# Designing a minibinder for a RelE/StbE family toxin

How can a small protein cover a patch of aromatic and aliphatic side chains while accommodating the acidic and basic groups around it? This is the problem posed by a largely helical site on the target, a RelE/StbE family addiction module toxin from Bifidobacteriaceae.

Target sequence: MVCEKRRLLTIKSFDNDYKKIRKKHINTEDFLAVFQALIDNNQQLLKSKYRDHALTGSWKGYRELHVQPDLLLIYWVDGLSVSLVLVRAGNHDELFSNAHTNSKIIRKYSEMVSNTLTLLAKSKDS

Starting binder, 74 residues: NEELEEMFPNKGLREILYDEAKKIARRYIKKHGSSDPEKIAEEALKQALRPVEYNKRRAKKIYKKLLKYVKKLQ

The predicted pose of the binder on its target:
Amino acid sequence: MVCEKRRLLTIKSFDNDYKKIRKKHINTEDFLAVFQALIDNNQQLLKSKYRDHALTGSWKGYRELHVQPDLLLIYWVDGLSVSLVLVRAGNHDELFSNAHTNSKIIRKYSEMVSNTLTLLAKSKDS
Amino acid sequence: NEELEEMFPNKGLREILYDEAKKIARRYIKKHGSSDPEKIAEEALKQALRPVEYNKRRAKKIYKKLLKYVKKLQ
Repeated sequence: MVCEKRRLLTIKSFDNDYKKIRKKHINTEDFLAVFQALIDNNQQLLKSKYRDHALTGSWKGYRELHVQPDLLLIYWVDGLSVSLVLVRAGNHDELFSNAHTNSKIIRKYSEMVSNTLTLLAKSKDS
Repeated sequence: NEELEEMFPNKGLREILYDEAKKIARRYIKKHGSSDPEKIAEEALKQALRPVEYNKRRAKKIYKKLLKYVKKLQ
């Protein structure tokens, strides 16, 4: 059966964000439910429950959804490899304040995403 | 395999799954009391992995950490 499920990957910026989030009271099942919807490419659920949408401006090309009302997830979709790369997670201020909308910082995320996708392409077994 | 792990840096996902499995194990022990740590860890990890179809080789690493945690918890 040709798999329509998407592979889910993370980069270091997301991993660091999660370390901060886990120190607070978090609901890990909320993250896992979102991950299931992303992996399944469940567009109805992503749009309706998680308010998934494309970002603009400095974040053009990225998508955002709401794990919780003030817990956002920024991610990248790679259609060719049928993959998702989790880039950041946090509240609105952490992700979109003027200090965090710097195009140089976002370009670094894009480099990390590209490197991760290159590694995936070389693997083919993921 | 450490080389394969470095090629697929899903460390954050592993940590989330581990955190969920720890919660499930704690709930089980609180409800049923101390018992076979291998069975508790195996079942807790199975439940945590259910939504995401996580790679079984990477799940083995989580299991080893979880088993140590459950043994210390009891």

Every structure and binding verdict here is computed rather than measured. Each variant is made from, and compared with, the best design so far, initially the starting binder. Mutations are always in the binder.

## I16K and D19F

Problem: Would the I16K, D19F variant be a stronger or a weaker candidate for binding?

Solution: Weaker, by prediction. In the binder's second helix, I16 nestles among target F14, Y18, F31, L32 and F35, while binder D19 hydrogen-bonds to target Y18 and forms a salt bridge with target R22. The variant cannot be placed reliably. Burying a charge, losing the polar links, or both could be responsible.

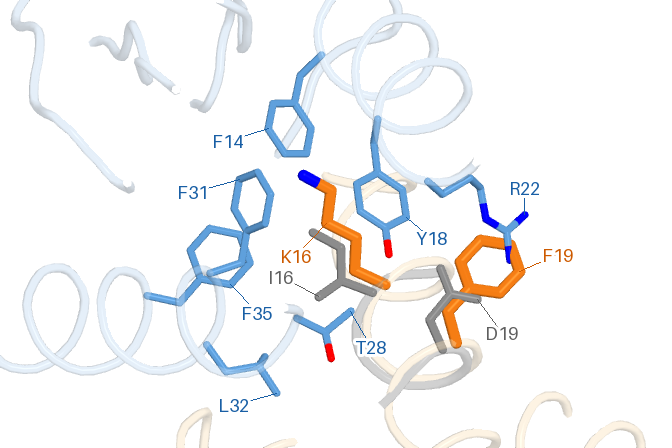
I16K and D19F overlaid on the earlier pose near target Y18, R22 and F35, with old side chains gray, new ones orange and target residues blue. In every panel, a dashed line is a polar contact in that particular model; only those that persist from model to model count as bonds in the text.

## P51M

Problem: Is P51M worse at binding than the best design so far?

Solution: No, it is predicted to be equivalent. Proline, in the third helix, rests against target Q36 and hydrogen-bonds to it through the backbone. Methionine only grazes target L32, Q36 and I39, and is not kept.

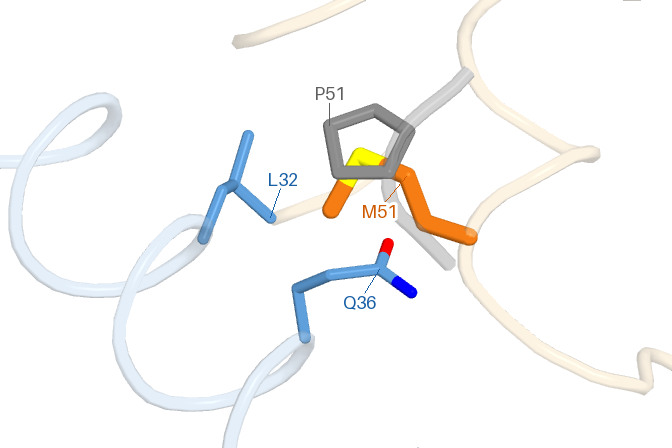
P51M beside target L32 and Q36.

## N10Q

Problem: Give a verdict on N10Q: tighter, looser or the same binding?

Solution: The same, as modelled. Either amide in this binder loop lies against target L9 and hydrogen-bonds to the backbone of target T10, so the extra length seems tolerated.

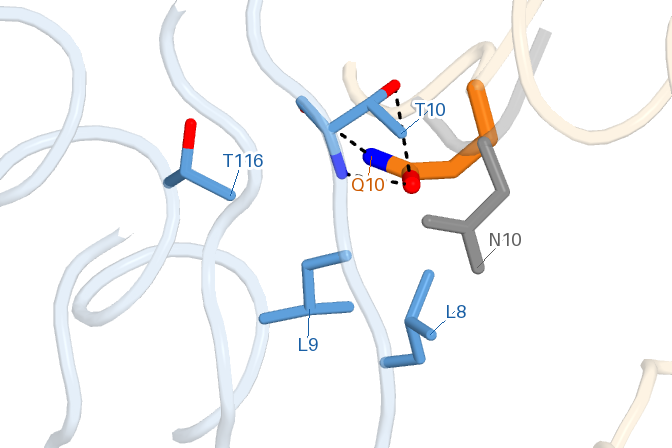
N10Q beside target L9 and T10.

## F8L and A48G

Problem: Would F8L with A48G make a stronger or a weaker candidate?

Solution: Neither; predicted binding is equivalent, although the pose shifts. Binder F8, in the first helix, contacts target L120 and S123, whereas its replacement merely brushes target L8. Binder position 48 skims target L32 either way.

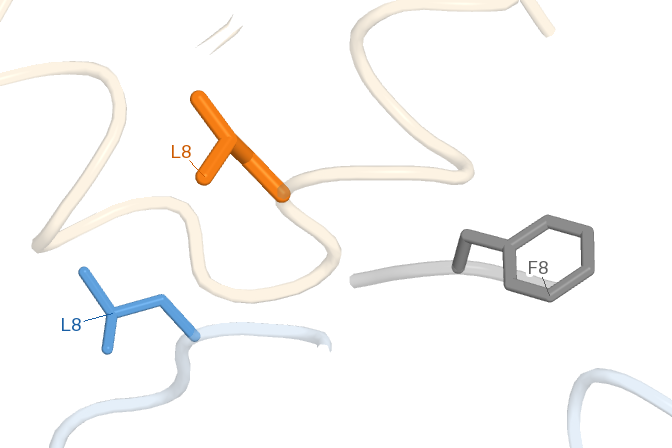
F8L near target L8, with the old binder overlaid on the new pose.

## F8Y

Problem: Does F8Y bind worse than the best design so far?

Solution: No, it is computed to be equivalent. Tyrosine keeps the contact with target L120 and trades target S123 for L9, suggesting an undemanding position.

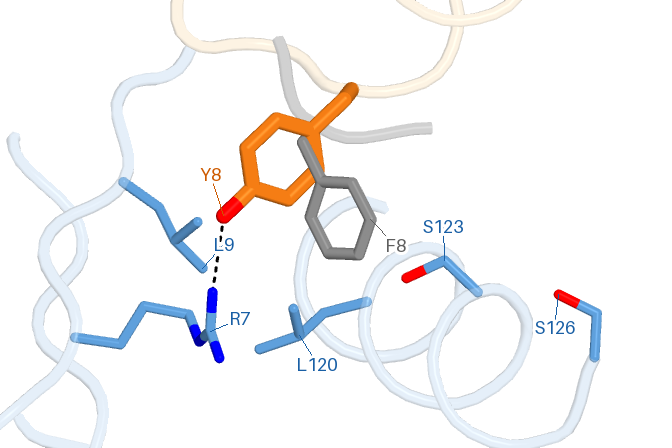
F8Y near target L9, L120 and S123.

## N10Q and D19E

Problem: Is binding tighter, looser or the same with N10Q and D19E?

Solution: Looser, by prediction, with no dependable placement. N10Q alone is neutral, so suspicion falls on D19E. Glutamate keeps the charge, but its extra methylene may misalign the links to target Y18 and R22.

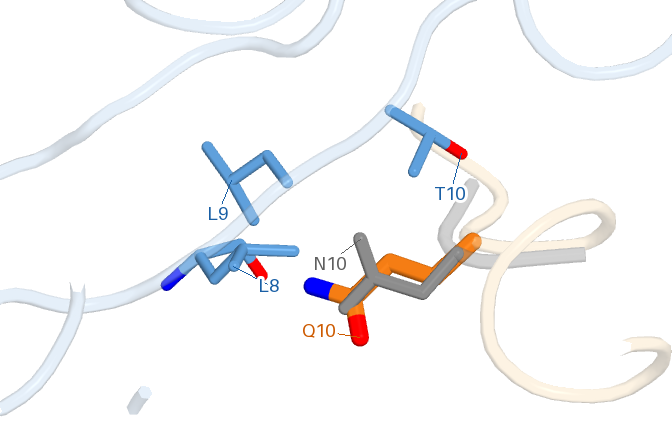
N10Q overlaid on the earlier pose near target L8, L9 and T10.

## I16V

Problem: Would I16V be a stronger or a weaker candidate?

Solution: Weaker, the prediction suggests, and its pose is uncertain. Valine is just one carbon smaller, but may underfill the hydrophobic patch around target F14, Y18 and F35.

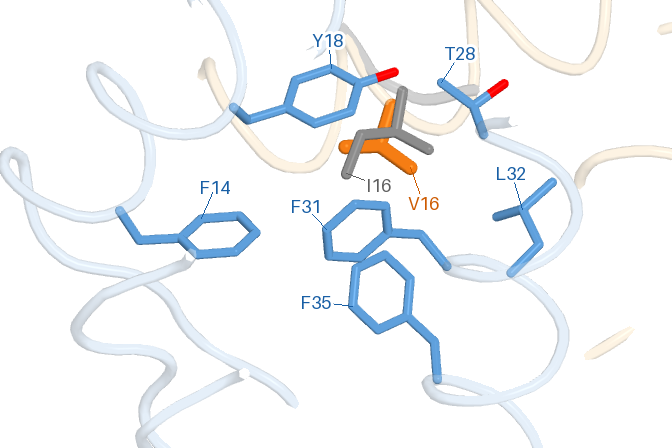
I16V among target F14, Y18, F31, L32 and F35.

## M7E and E53D

Problem: Is the M7E, E53D variant worse at binding?

Solution: No, it is modelled as equivalent. Binder position 7 loses a glancing contact with target L119, and position 53 gains one with target K5. Both appear peripheral here.

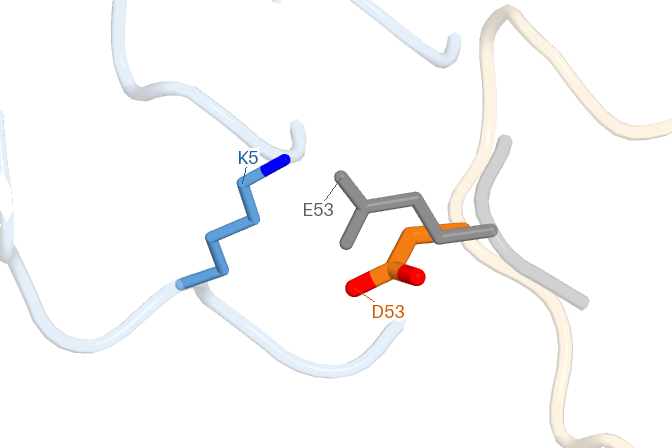
E53D beside target K5.

## L13V and I16A

Problem: What is the verdict on L13V with I16A: tighter, looser or the same?

Solution: Looser, as computed, with no reliable pose. Binder L13 lies against target L8 and F35, adjoining the patch under binder I16. Shrinking both probably sacrifices hydrophobic burial, though the share due to L13V is unknown.

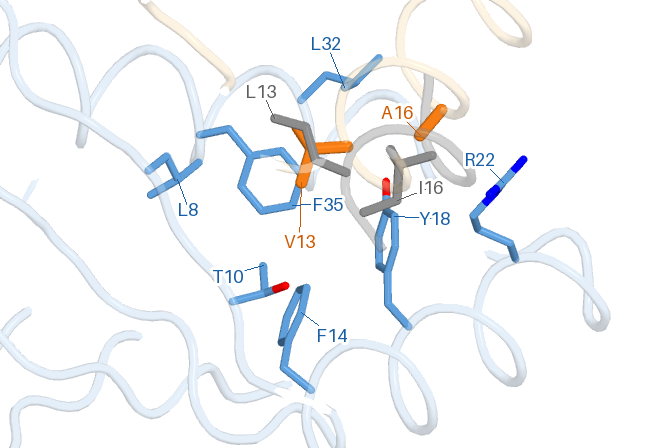
L13V and I16A near target L8, F14, Y18 and F35.

## E20L

Problem: Would E20L make a stronger or a weaker candidate?

Solution: Neither; it is predicted to be equivalent. Glutamate hydrogen-bonds to target T28 and touches target L32, but sits near the like charge of target E29. Leucine retains only the L32 contact, and contacts elsewhere with target T10, F31 and F35 are lost, perhaps offsetting any relief from repulsion.

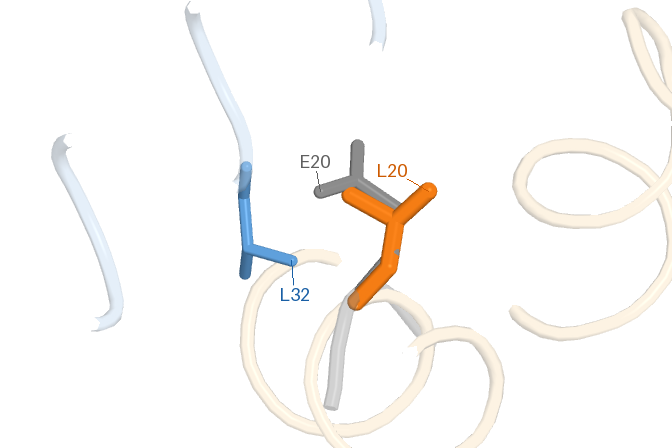
E20L beside target L32, with the old binder overlaid on the new pose.

## R50N

Problem: Is R50N worse at binding than the best design so far?

Solution: Yes, it is predicted to be worse, and cannot be placed with confidence. The arginine only grazes target Q36, so the contacts do not explain this result.

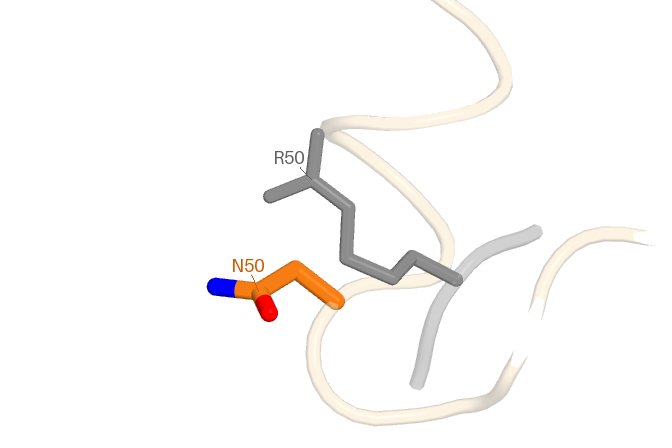
R50N, with no target residue close enough to draw.

## E15W

Problem: Does E15W give tighter, looser or the same binding?

Solution: Tighter, by prediction. Glutamate, in the second helix, touches target Y18 and forms a salt bridge with target R22. Tryptophan gives up the bridge but spreads across target D15, Y18, K19 and R22. Its broad ring plausibly gains more by covering the tyrosine and the carbon stems of the charged residues. E15W is carried forward.

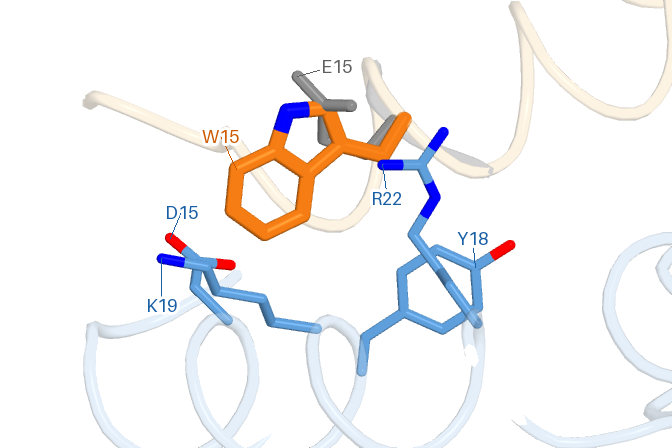
E15W beside target D15, Y18, K19 and R22.

## I16R and D19N

Problem: Would I16R with D19N be a stronger or a weaker candidate?

Solution: Far weaker, as modelled, with no trustworthy pose. Arginine would bring charge into the hydrophobic patch, and asparagine cannot form a salt bridge with target R22. Either or both may be to blame.

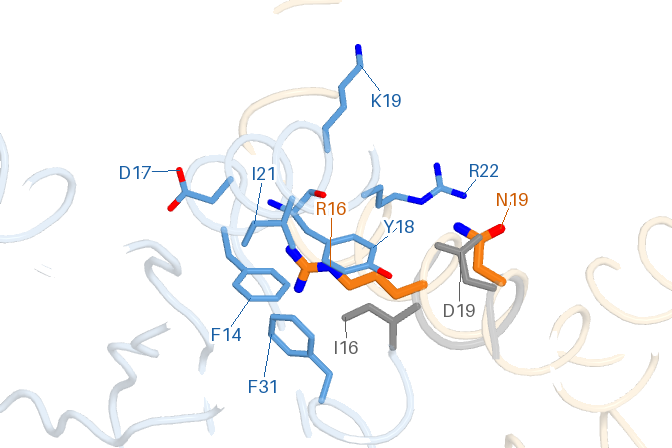
I16R and D19N overlaid on the earlier pose near target F14, Y18, R22 and F31.

## E20A

Problem: Is E20A worse at binding than the best design so far?

Solution: No, it is predicted to be far better. Alanine still touches target L32, while shedding both the hydrogen bond to target T28 and the charge beside target E29. Leucine also removes that charge without benefit, so small size may matter too, although E20L is tested without binder W15. E20A is carried forward.

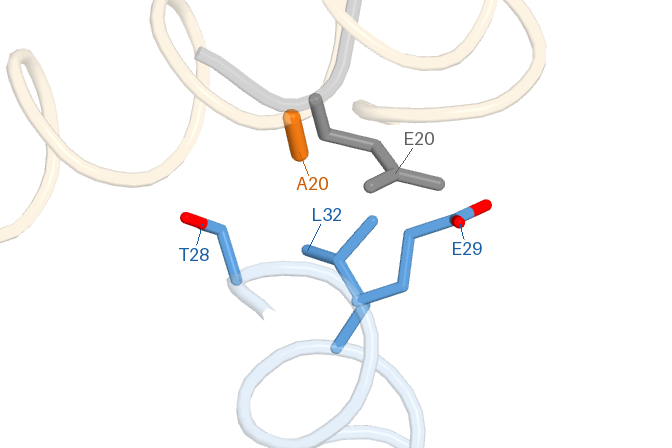
E20A near target T28, E29 and L32.

## N10Q and P51M

Problem: Give a verdict on N10Q with P51M: tighter, looser or the same?

Solution: Tighter, as computed. Glutamine keeps the hydrogen bond to the backbone of target T10 but leaves target L9. Proline now contacts target F35 and Q36, and the longer methionine reaches target I39 as well. Each mutation is neutral in the starting binder, so context appears to matter. Both are carried forward.

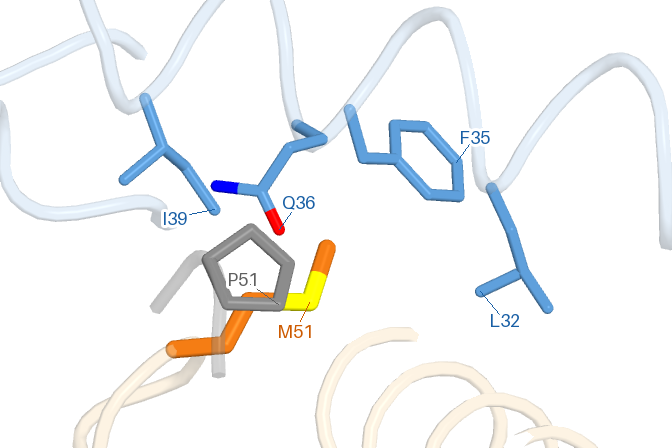
P51M beside target L32, F35, Q36 and I39.

## M51P

Problem: Would M51P be a stronger or a weaker candidate?

Solution: Weaker, by prediction. Methionine spans target F35, Q36 and I39, whereas proline here retains only I39. Binder Q10 is unchanged, which supports a contribution from methionine itself. M51 stays.

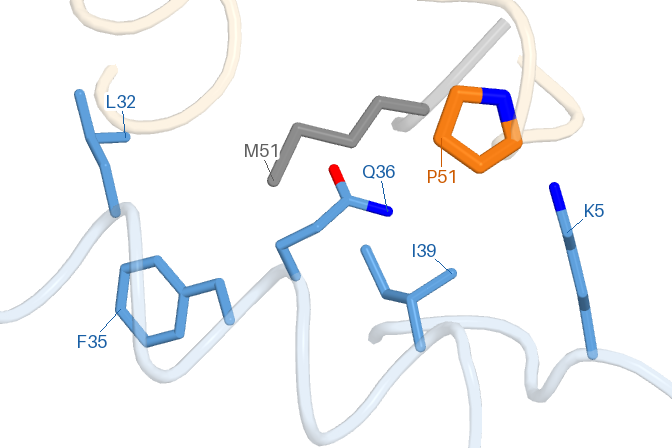
M51P near target F35, Q36 and I39.

## What this target wants from a binder

The best design overall combines N10Q, E15W, E20A and P51M. It has a confidently modelled interface and is predicted to bind far better than the start.

Final sequence: NEELEEMFPQKGLRWILYDAAKKIARRYIKKHGSSDPEKIAEEALKQALRMVEYNKRRAKKIYKKLLKYVKKLQ

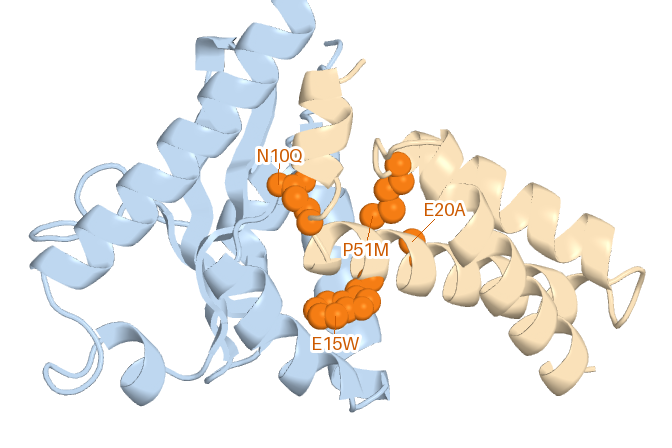
The final complex, with the target pale blue, the binder pale orange and side chains that differ from the start as orange spheres.

The predictions favor an interface carried by the binder's second helix. Isoleucine at 16, with leucine at 13 alongside, covers the hydrophobic surface around target L8, Y18 and F35. Tryptophan at 15 spans the charged rim, aspartate at 19 pairs with target Y18 and R22, and a small, neutral alanine at 20 suits the space near target E29. In that setting, methionine at 51 adds flexible hydrophobic contact from the third helix. Binder position 10 accepts either amide, and position 8 tolerates leucine, phenylalanine or tyrosine.

The predictions disfavor shrinking binder position 16, keeping glutamate at 20 and, for unclear reasons, putting asparagine at 50. Charge at 16 and replacement of D19 also look best avoided, though that evidence comes from paired mutations.